The target was an Hsp20/alpha crystallin family protein from a Chloroflexota bacterium: MLLRSNRLFSFTQYVAWQPPTDVYETEDGLVVQVEIAGMRDGDLQVSLEDRLLVISGVRDDPAAERRAYHQMEIRSGEFRIELEIPIPVDARGIEAQYEDGFLRVILKRPVVVRVALSESE

The starting nanobody, numbered sequentially along its chain, was: QVQLQESGGGLVQAGGSLRLSCAASGRTSSIAAMGWFRQAPGKEREFVATVQWSVNLTVYADFVKGRFTLSRDNAKNMVYLQMNSLKPEDTAVYYCGAAKSTEYISSPEGYDYWGQGTQVTVSS

A model of the two together, with the target as the first chain:
Amino acid sequence: MLLRSNRLFSFTQYVAWQPPTDVYETEDGLVVQVEIAGMRDGDLQVSLEDRLLVISGVRDDPAAERRAYHQMEIRSGEFRIELEIPIPVDARGIEAQYEDGFLRVILKRPVVVRVALSESE
Amino acid sequence: QVQLQESGGGLVQAGGSLRLSCAASGRTSSIAAMGWFRQAPGKEREFVATVQWSVNLTVYADFVKGRFTLSRDNAKNMVYLQMNSLKPEDTAVYYCGAAKSTEYISSPEGYDYWGQGTQVTVSS
């Protein structure tokens, strides 16, 4: 997914890091799955307006007394993902779930209105 | 039993701002989503913005176009609607709703409880 990432200039940079994210289709629509362990109730924000999905939050680093790192790869602080949804979705069908350190945003395809006059299989 | 109380409505000039508040009381542990809807005279109640409680999933109606921001305070069972760049077309009674299910949270039929409404009037 070649995106208009917000890593553009702002560099940014480290101001808002980007968690690993998969975007995949299912029969019912689109799933955006984010690997973001350690979040508590209210720490995540997910918003959809038109086709712009924004996922953001702050992952705390709770340990206060560290002398030195010998390896430091776990990111903390403010994160932000902005995605333009590539297919039409029904905003009425959007739902989000957070379990086992994964945020899963589910976006369903629009419901096709069937004309009642057509009753054949 | 959930009771909802809106506040913050009023008269404002076009281009101005208002902040609506909605407080939930009663058996609030059953709330899965809270949202704002509006109804202009002669029209059906229409979706404005909603938040799914467990994940803070926020959905906005297309007409909002970045002008309104929904936020919440979990500790107080409060939602807020910050409305900026108001237009005369935004004139309506604004209702707060609460839902027990996360299904259809951007539709009025998905909501189980409603407040009394607060009037927003935007003058040209």
């Amino acid at each position: 997914m070649l995106l208009r990432s917000n890593r553009l200039f702002s560099f940014t940079q480290y101001v808002a890091w980007q968690p690993p994210t998969d975007v995949y289709e299912t029969e019912d629509g689109l799933v955006v799955q984010v690997e973001i362990a350690g979040m508590r109730d209210g720490d995540l924000q997910v918003s959809l307006e038109d086709r712009l999905l924004v996922i953001s939050g702050v992952r705390d680093d709770p340990a206060a007394e560290r002398r030195a790192y010998h390896q430091m790869e776990i990111r903390s602080g403010e994160f932000r993902i902005e995605l333009e949804i590539p297919i039409p979705v029904d905003a009425r069908g959007i739902e989000a779930q957070y379990e086992d350190g994964f945020l899963r945003v589910i976006l369903k395809r629009p419901v096709v209105v069937r004309v009642a006059l057509s009753e054949s299989e | 039993q959930v009771q909802l109380q809106e506040s913050g409505g009023g008269l404002v000039q076009a281009g101005g701002s208002l902040r609506l508040s909605c407080a939930a009381s009663g058996r609030t542990s059953s709330i899965a989503a809270m949202g704002w809807f509006r109804q202009a005279p002669g029209k059906e109640r229409e979706f404005v913005a909603t938040v799914q409680w467990s994940v803070n999933l926020t959905v906005y109606a297309d007409f909002v176009k970045g002008r309104f921001t929904l936020s919440r305070d979990n500790a107080k069972n409060m939602v807020y609607l910050q409305m900026n760049s108001l237009k005369p077309e935004d004139t309506a009674v604004y209702y707060c709703g609460a839902a027990k299910s996360t299904e259809y949270i951007s539709s009025p039929e998905g909501y189980d409880y409603w407040g009394q409404g607060t009037q927003v009037t935007v003058s040209s």

All structures and outcomes described here were predicted by computer, not measured.

The first variant changed binder Ser106 to Thr in CDR3. The serine lay against target Arg92 and hydrogen-bonded to the backbone of Ala91 and Arg92. Predicted binding was essentially unchanged, and the starting design remained the baseline. Threonine made the same contacts, presumably because it retained a hydroxyl close to the main chain.

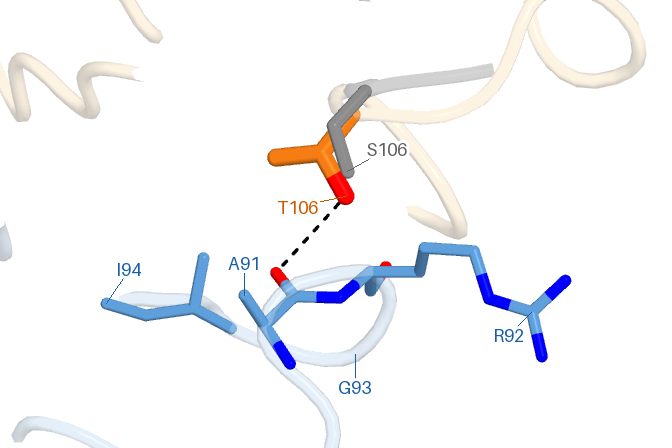
Binder Ser106 (gray) to Thr (orange) is shown with target Ala91, Arg92 and Ile94 (blue). The close-ups each come from a single predicted structure, whose polar contacts are dashed; a bond that most other predictions lack is treated as absent in the text.

The next variant combined Val55 to Ala and Val59 to Ile in CDR2 with Tyr104 to Leu and Ser107 to Gly in CDR3. The valines touched target Ala96 and Ile94, respectively, while the other two grazed Arg92. It greatly underperformed in silico and could not be placed reliably on the target, leaving the responsible change unidentified.

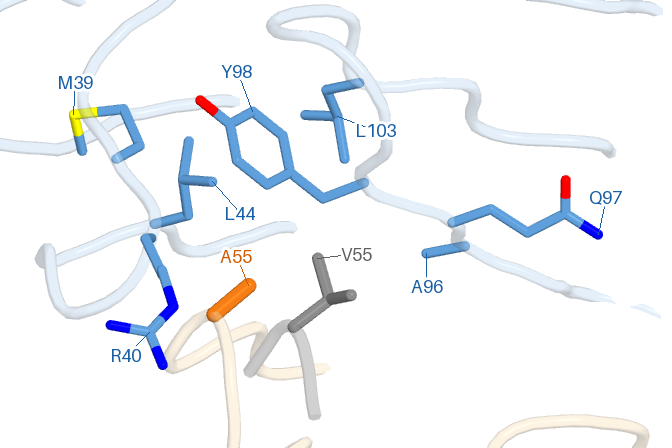
Val55 to Ala is shown with target Leu44, Ala96, Tyr98 and Leu103.

Leu57 to Trp enlarged a CDR2 residue nestled among target Val46, Ile94, Glu95 and Ala96. The change was predicted to impair binding severely. No dependable complex emerged, perhaps because the rigid indole was too large for the space leucine occupied.

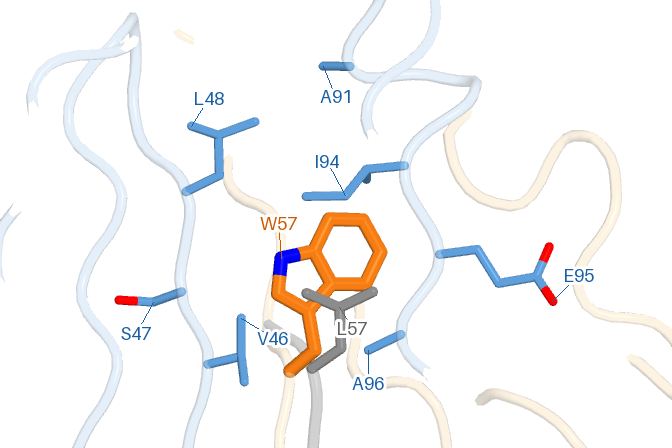
Leu57 to Trp is overlaid on the earlier pose, beside target Val46, Ile94 and Ala96.

Another variant joined Leu57 to Trp with Gln52 to Asp, Asn56 to Gln and Ser106 to Ala. Binder Gln52 had hydrogen-bonded to the target backbone at Ala96, and Asn56 at Leu44 and Val46. This set also fell far below the baseline in silico, with no well-defined binding mode. The tryptophan alone could have accounted for that, so little was learned about its companions.

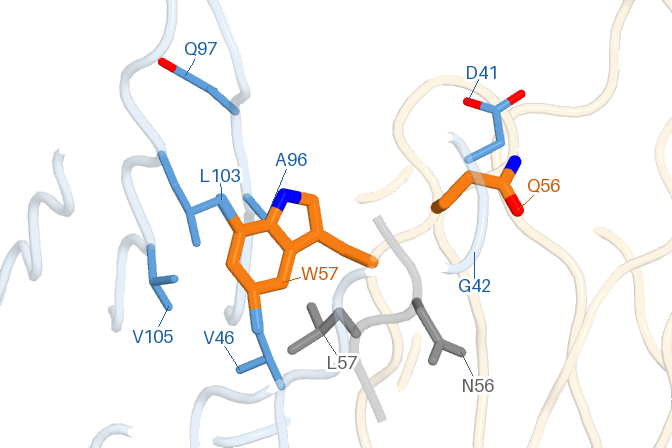
Leu57 to Trp and Asn56 to Gln appear with target Asp41, Val46 and Ala96.

Ile105 to Tyr replaced a CDR3 residue that only brushed target Arg92. The variant performed about as well as the baseline in silico and was not kept. Tyrosine rested on target Arg92 and Ile94 and hydrogen-bonded to the backbone of Ala91 and Ile94, while binder Asn56 gained a bond to target Gln45. Why these added contacts brought no benefit was unclear.

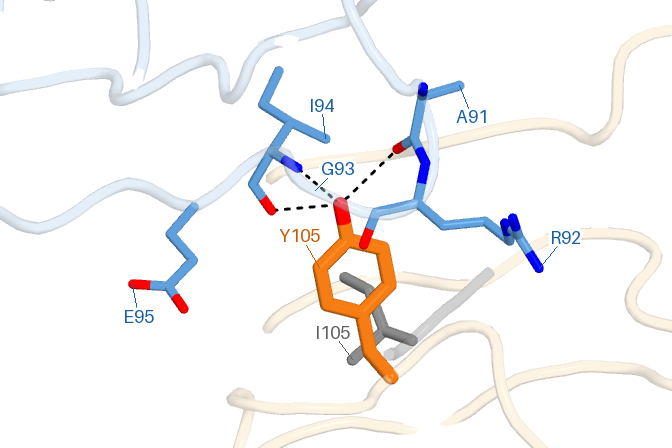
Ile105 to Tyr is shown with target Ala91, Arg92 and Ile94.

Ile105 to Tyr was then combined with Val55 to Glu, Asn56 to Glu and Ser106 to Ile, whose original side chains touched target Ala96, Gln45 and Arg92, respectively. The combination was predicted to diminish binding sharply and gave no trustworthy pose. Placing carboxylates near a nonpolar surface and removing the serine hydroxyl were both plausible costs.

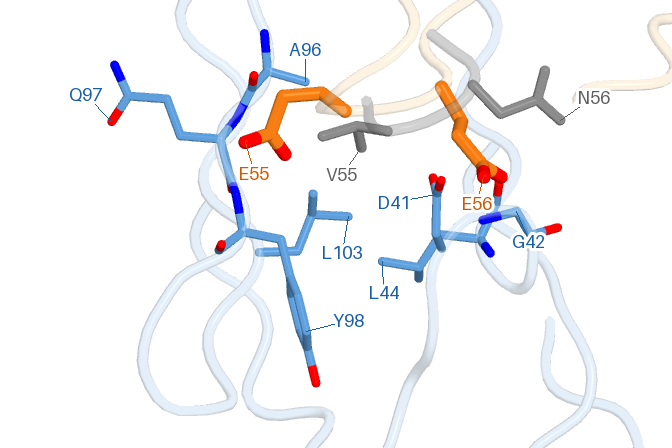
Val55 to Glu and Asn56 to Glu are overlaid on the earlier pose, with target Asp41, Leu44 and Ala96.

Ser106 to Glu put a negative charge where the serine had bonded to the backbone of target Ala91 and Arg92. The variant underperformed in silico, and its placement was uncertain. Although glutamate can pair with arginine, it is longer than serine and cannot donate a hydrogen bond to a backbone carbonyl, which may have mattered more.

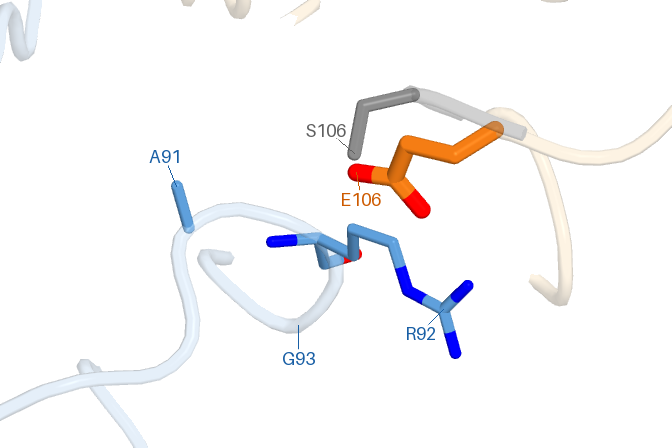
Ser106 to Glu appears beside target Ala91, Arg92 and Gly93.

Ser54 to Phe altered a CDR2 residue in only faint contact with target Asp41. The change was predicted to improve binding, and this variant became the baseline. The ring lay against target Arg40, Asp41 and Tyr98, and neighbouring binder Val55 now reached target Leu103. Phenylalanine probably buried surface that serine was too small to cover, including the carbon portions of charged residues.

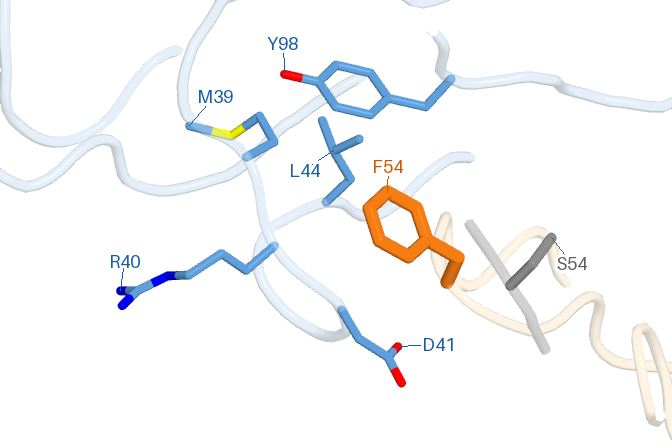
Ser54 to Phe is shown with target Arg40, Asp41 and Tyr98.

On this baseline, Val55 to Phe enlarged the side chain touching target Ala96 and Leu103. The variant underperformed by a wide margin in silico. Adjacent rings may have crowded the loop, but there was no reliable complex to confirm it.

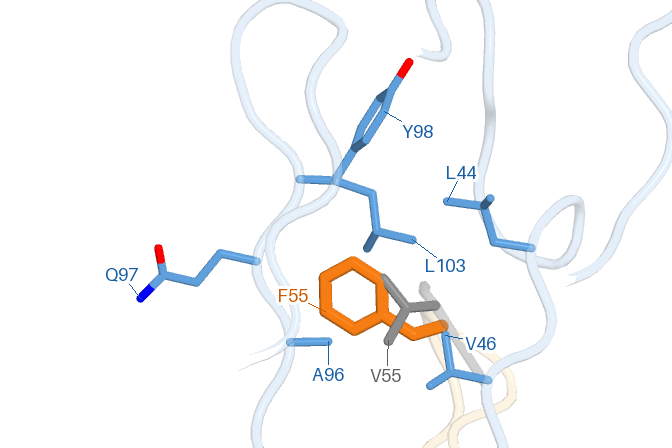
Val55 to Phe appears with target Ala96, Tyr98 and Leu103.

Val59 to Gly removed a CDR2 side chain that by then only skimmed target Ala91 and Ile94. It was predicted to impair binding greatly, and the binder found no convincing position. Such light contacts hardly explained the loss; glycine's flexibility may have loosened the binder's own strand.

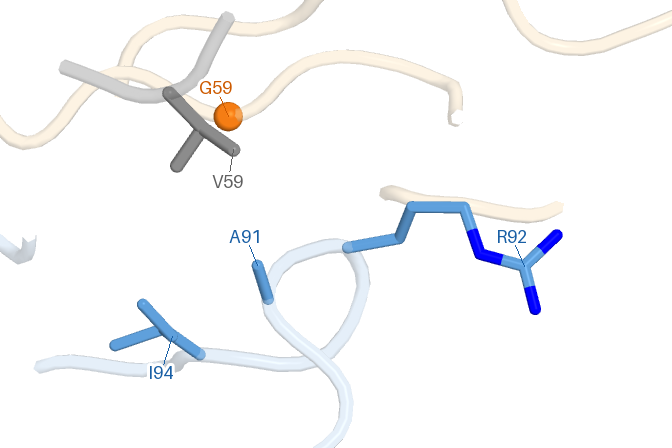
Val59 to Gly is shown with target Ala91, Arg92 and Ile94.

Thr58 to Met changed a CDR2 residue whose backbone hydrogen-bonded to that of target Val46. The variant outperformed the baseline in silico and replaced it. Methionine itself lost that bond and scarcely met the target. Elsewhere, binder Phe54 reached target Met39 and binder Gln52 bonded to the backbone of target Ile94, while some other CDR2 contacts lapsed. The benefit may therefore have come indirectly, from a resettling of the loop.

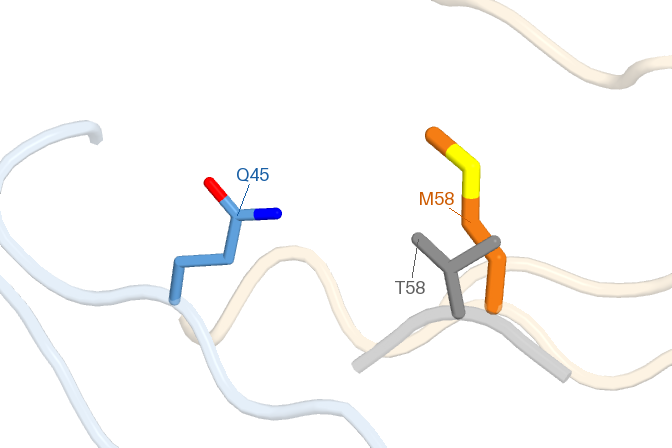
Thr58 to Met appears beside target Gln45.

With Met58 in place, Val55 to Phe was tried again, the valine now resting on target Val46 and Ala96. The change was predicted to diminish binding. The ring spread across target Ala96, Gln97, Tyr98 and Leu103, but binder Phe54 lost touch with target Met39, suggesting that one ring was accommodated at the other's expense.

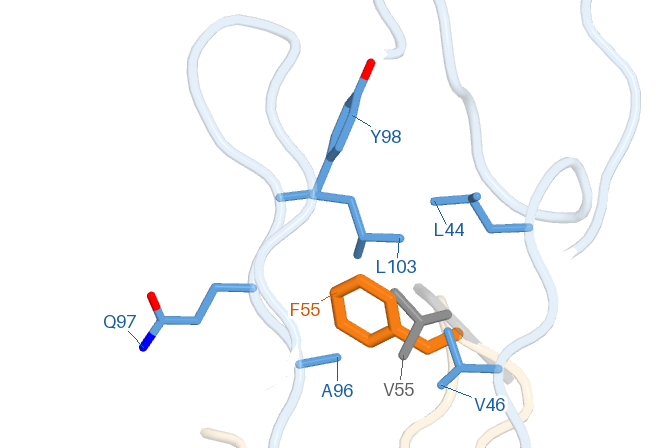
Val55 to Phe is shown with target Val46, Ala96, Gln97, Tyr98 and Leu103.

Phe54 to Tyr added a hydroxyl to the ring seated among target Met39, Arg40, Asp41, Leu44 and Tyr98. In silico, the variant greatly underperformed. Tyr54 formed hydrogen bonds to the target backbone at Met39 and Gly42 but gave up close packing with Met39 and Leu44. The new bonds apparently did not repay the lost nonpolar contact and the cost of stripping water from a hydroxyl.

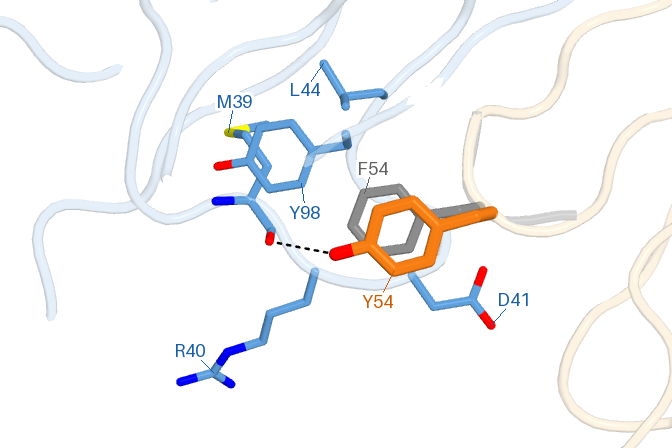
Phe54 to Tyr appears with target Met39, Asp41, Leu44 and Tyr98.

Phe54 to Leu put a smaller, aliphatic side chain into the same site. This was predicted to impair binding severely. Leucine still touched target Asp41 and Tyr98 but no longer lay against Met39, Arg40 or Leu44. Together with the serine and tyrosine results, this suggested a site suited to a large, flat, wholly nonpolar group.

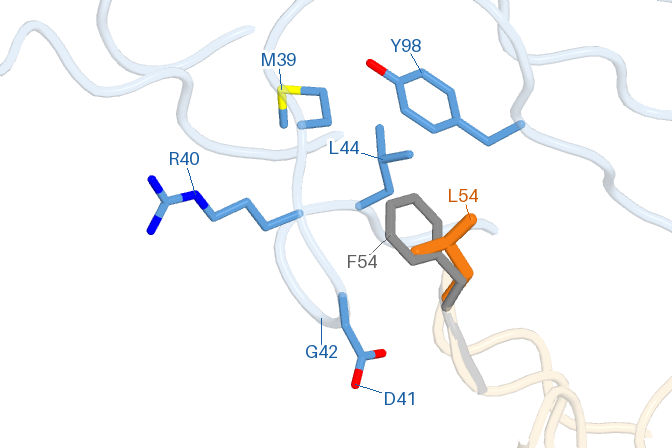
Phe54 to Leu is shown with target Met39, Asp41, Leu44 and Tyr98.

The next variant combined Val55 to Phe with Glu103 to Lys, Tyr104 to Asn and Ile105 to Ser in CDR3. Val55 had touched target Val46 and Ala96, Glu103 sat near the like-charged target Glu95, Tyr104 grazed target Lys108, and Ile105 had no consistent partner. The set was predicted to boost binding greatly and became the baseline.

Phe55 now covered target Leu44, Val46, Ala96, Gln97, Tyr98 and Leu103, while Phe54 kept its contacts. Binder Thr102 gained a hydrogen bond to the backbone of target Ala96. Lys103 only brushed target Glu95, so relief of repulsion seemed likelier than a firm salt bridge. Since Val55 to Phe alone had underperformed on the same baseline, the CDR3 changes mattered as a group, although none could be credited individually.

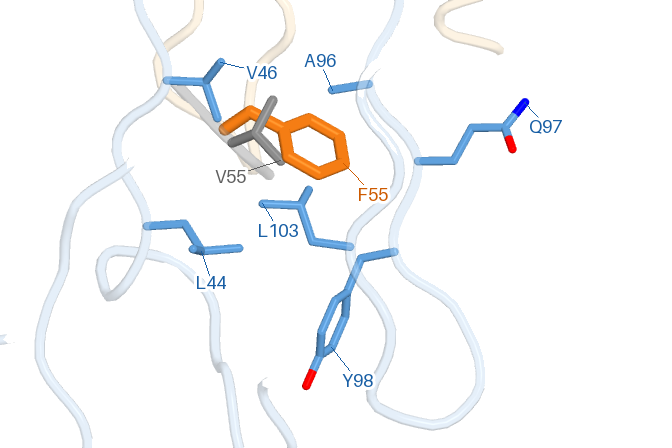
Val55 to Phe appears with target Leu44, Val46, Ala96, Tyr98 and Leu103.

Phe54 to Gly, Phe55 to Met, Leu57 to Tyr and Lys103 to His were then made together. Both rings had touched target Leu44 and Tyr98, Leu57 lay on target Val46 and Ile94, and Lys103 was near target Glu95. The variant greatly underperformed in silico. Met55 kept most of its predecessor's contacts, Tyr57 bonded to the backbone of target Ala91, and His103 bonded to target Glu95, but Gly54 offered only a backbone bond to target Gly42. Loss of the Phe54 ring was a likely cause, though it was not isolated here.

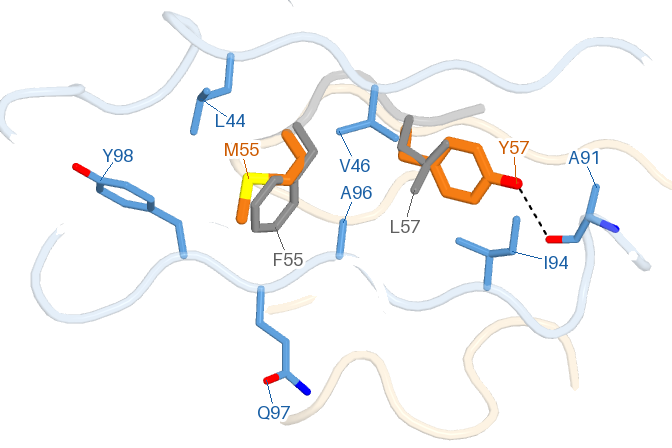
Phe55 to Met and Leu57 to Tyr are shown with target Val46, Ala91, Ile94 and Tyr98.

Ser106 to Gln lengthened the residue that lay against target Arg92 and bonded to its backbone. The change was predicted to diminish binding sharply. Glutamine preserved those contacts and added a hydrogen bond to Arg92, but binder Phe55 lost target Leu44 and binder Thr102 lost its bond to target Ala96. The longer side chain may have nudged the binder out of its seat.

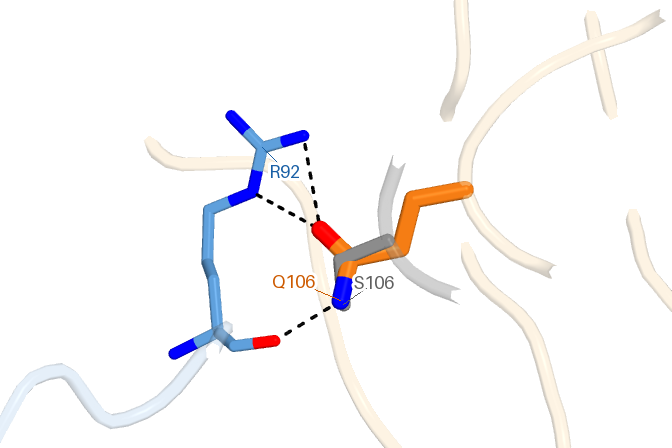
Ser106 to Gln appears beside target Arg92.

Leu57 to Asp replaced the side chain resting on target Val46 and Ile94 with a charged one. The variant fell far short of the baseline in silico. Aspartate made no lasting contact and the binder adopted a different pose, probably because burying a carboxylate against those nonpolar residues was too costly.

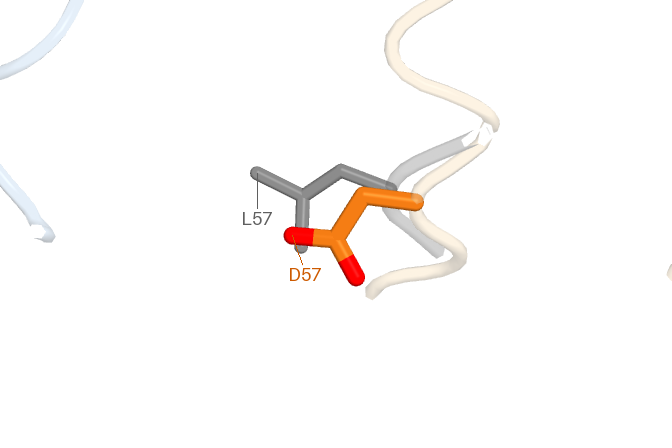
Leu57 to Asp is shown with the earlier binder overlaid on the variant's pose.

The best design overall carried Ser54 to Phe, Val55 to Phe, Thr58 to Met, Glu103 to Lys, Tyr104 to Asn and Ile105 to Ser. It far outperformed the starting design in silico, and its interface was predicted with confidence. Its sequence was: QVQLQESGGGLVQAGGSLRLSCAASGRTSSIAAMGWFRQAPGKEREFVATVQWFFNLMVYADFVKGRFTLSRDNAKNMVYLQMNSLKPEDTAVYYCGAAKSTKNSSSPEGYDYWGQGTQVTVSS

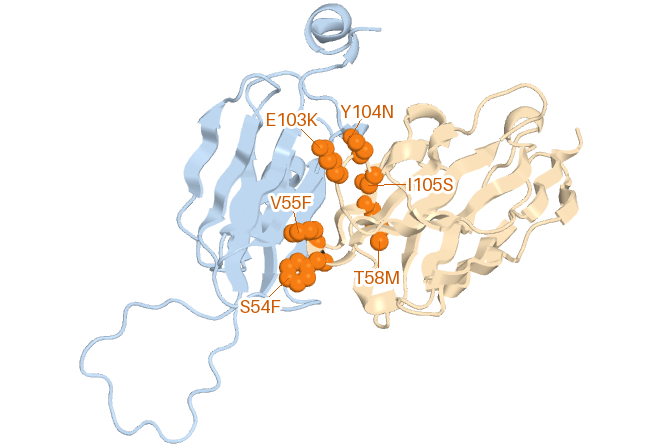
The final complex is shown with the target pale blue, the binder pale orange and the changed side chains as orange spheres.

Against this target, the predictions favored a nonpolar CDR2 core bordered by hydrogen bonds to the target's backbone. Binder position 54 was best served by phenylalanine, reaching target Met39, Leu44 and Tyr98, and position 57 by leucine, lying on target Val46 and Ile94. Phenylalanine at 55 covered the adjoining surface but was favored only together with the CDR3 changes, which included removing a negative charge near target Glu95. Methionine was preferred to threonine at 58, and valine to glycine at 59, despite little direct contact. Binder Gln52, Thr102 and Ser106 supplied bonds to the target backbone, with position 106 suited to a small hydroxyl side chain, serine or threonine. The predictions disfavored smaller or hydroxyl-bearing residues at 54, tryptophan or aspartate at 57, and long polar side chains at 106, even where a replacement added hydrogen bonds.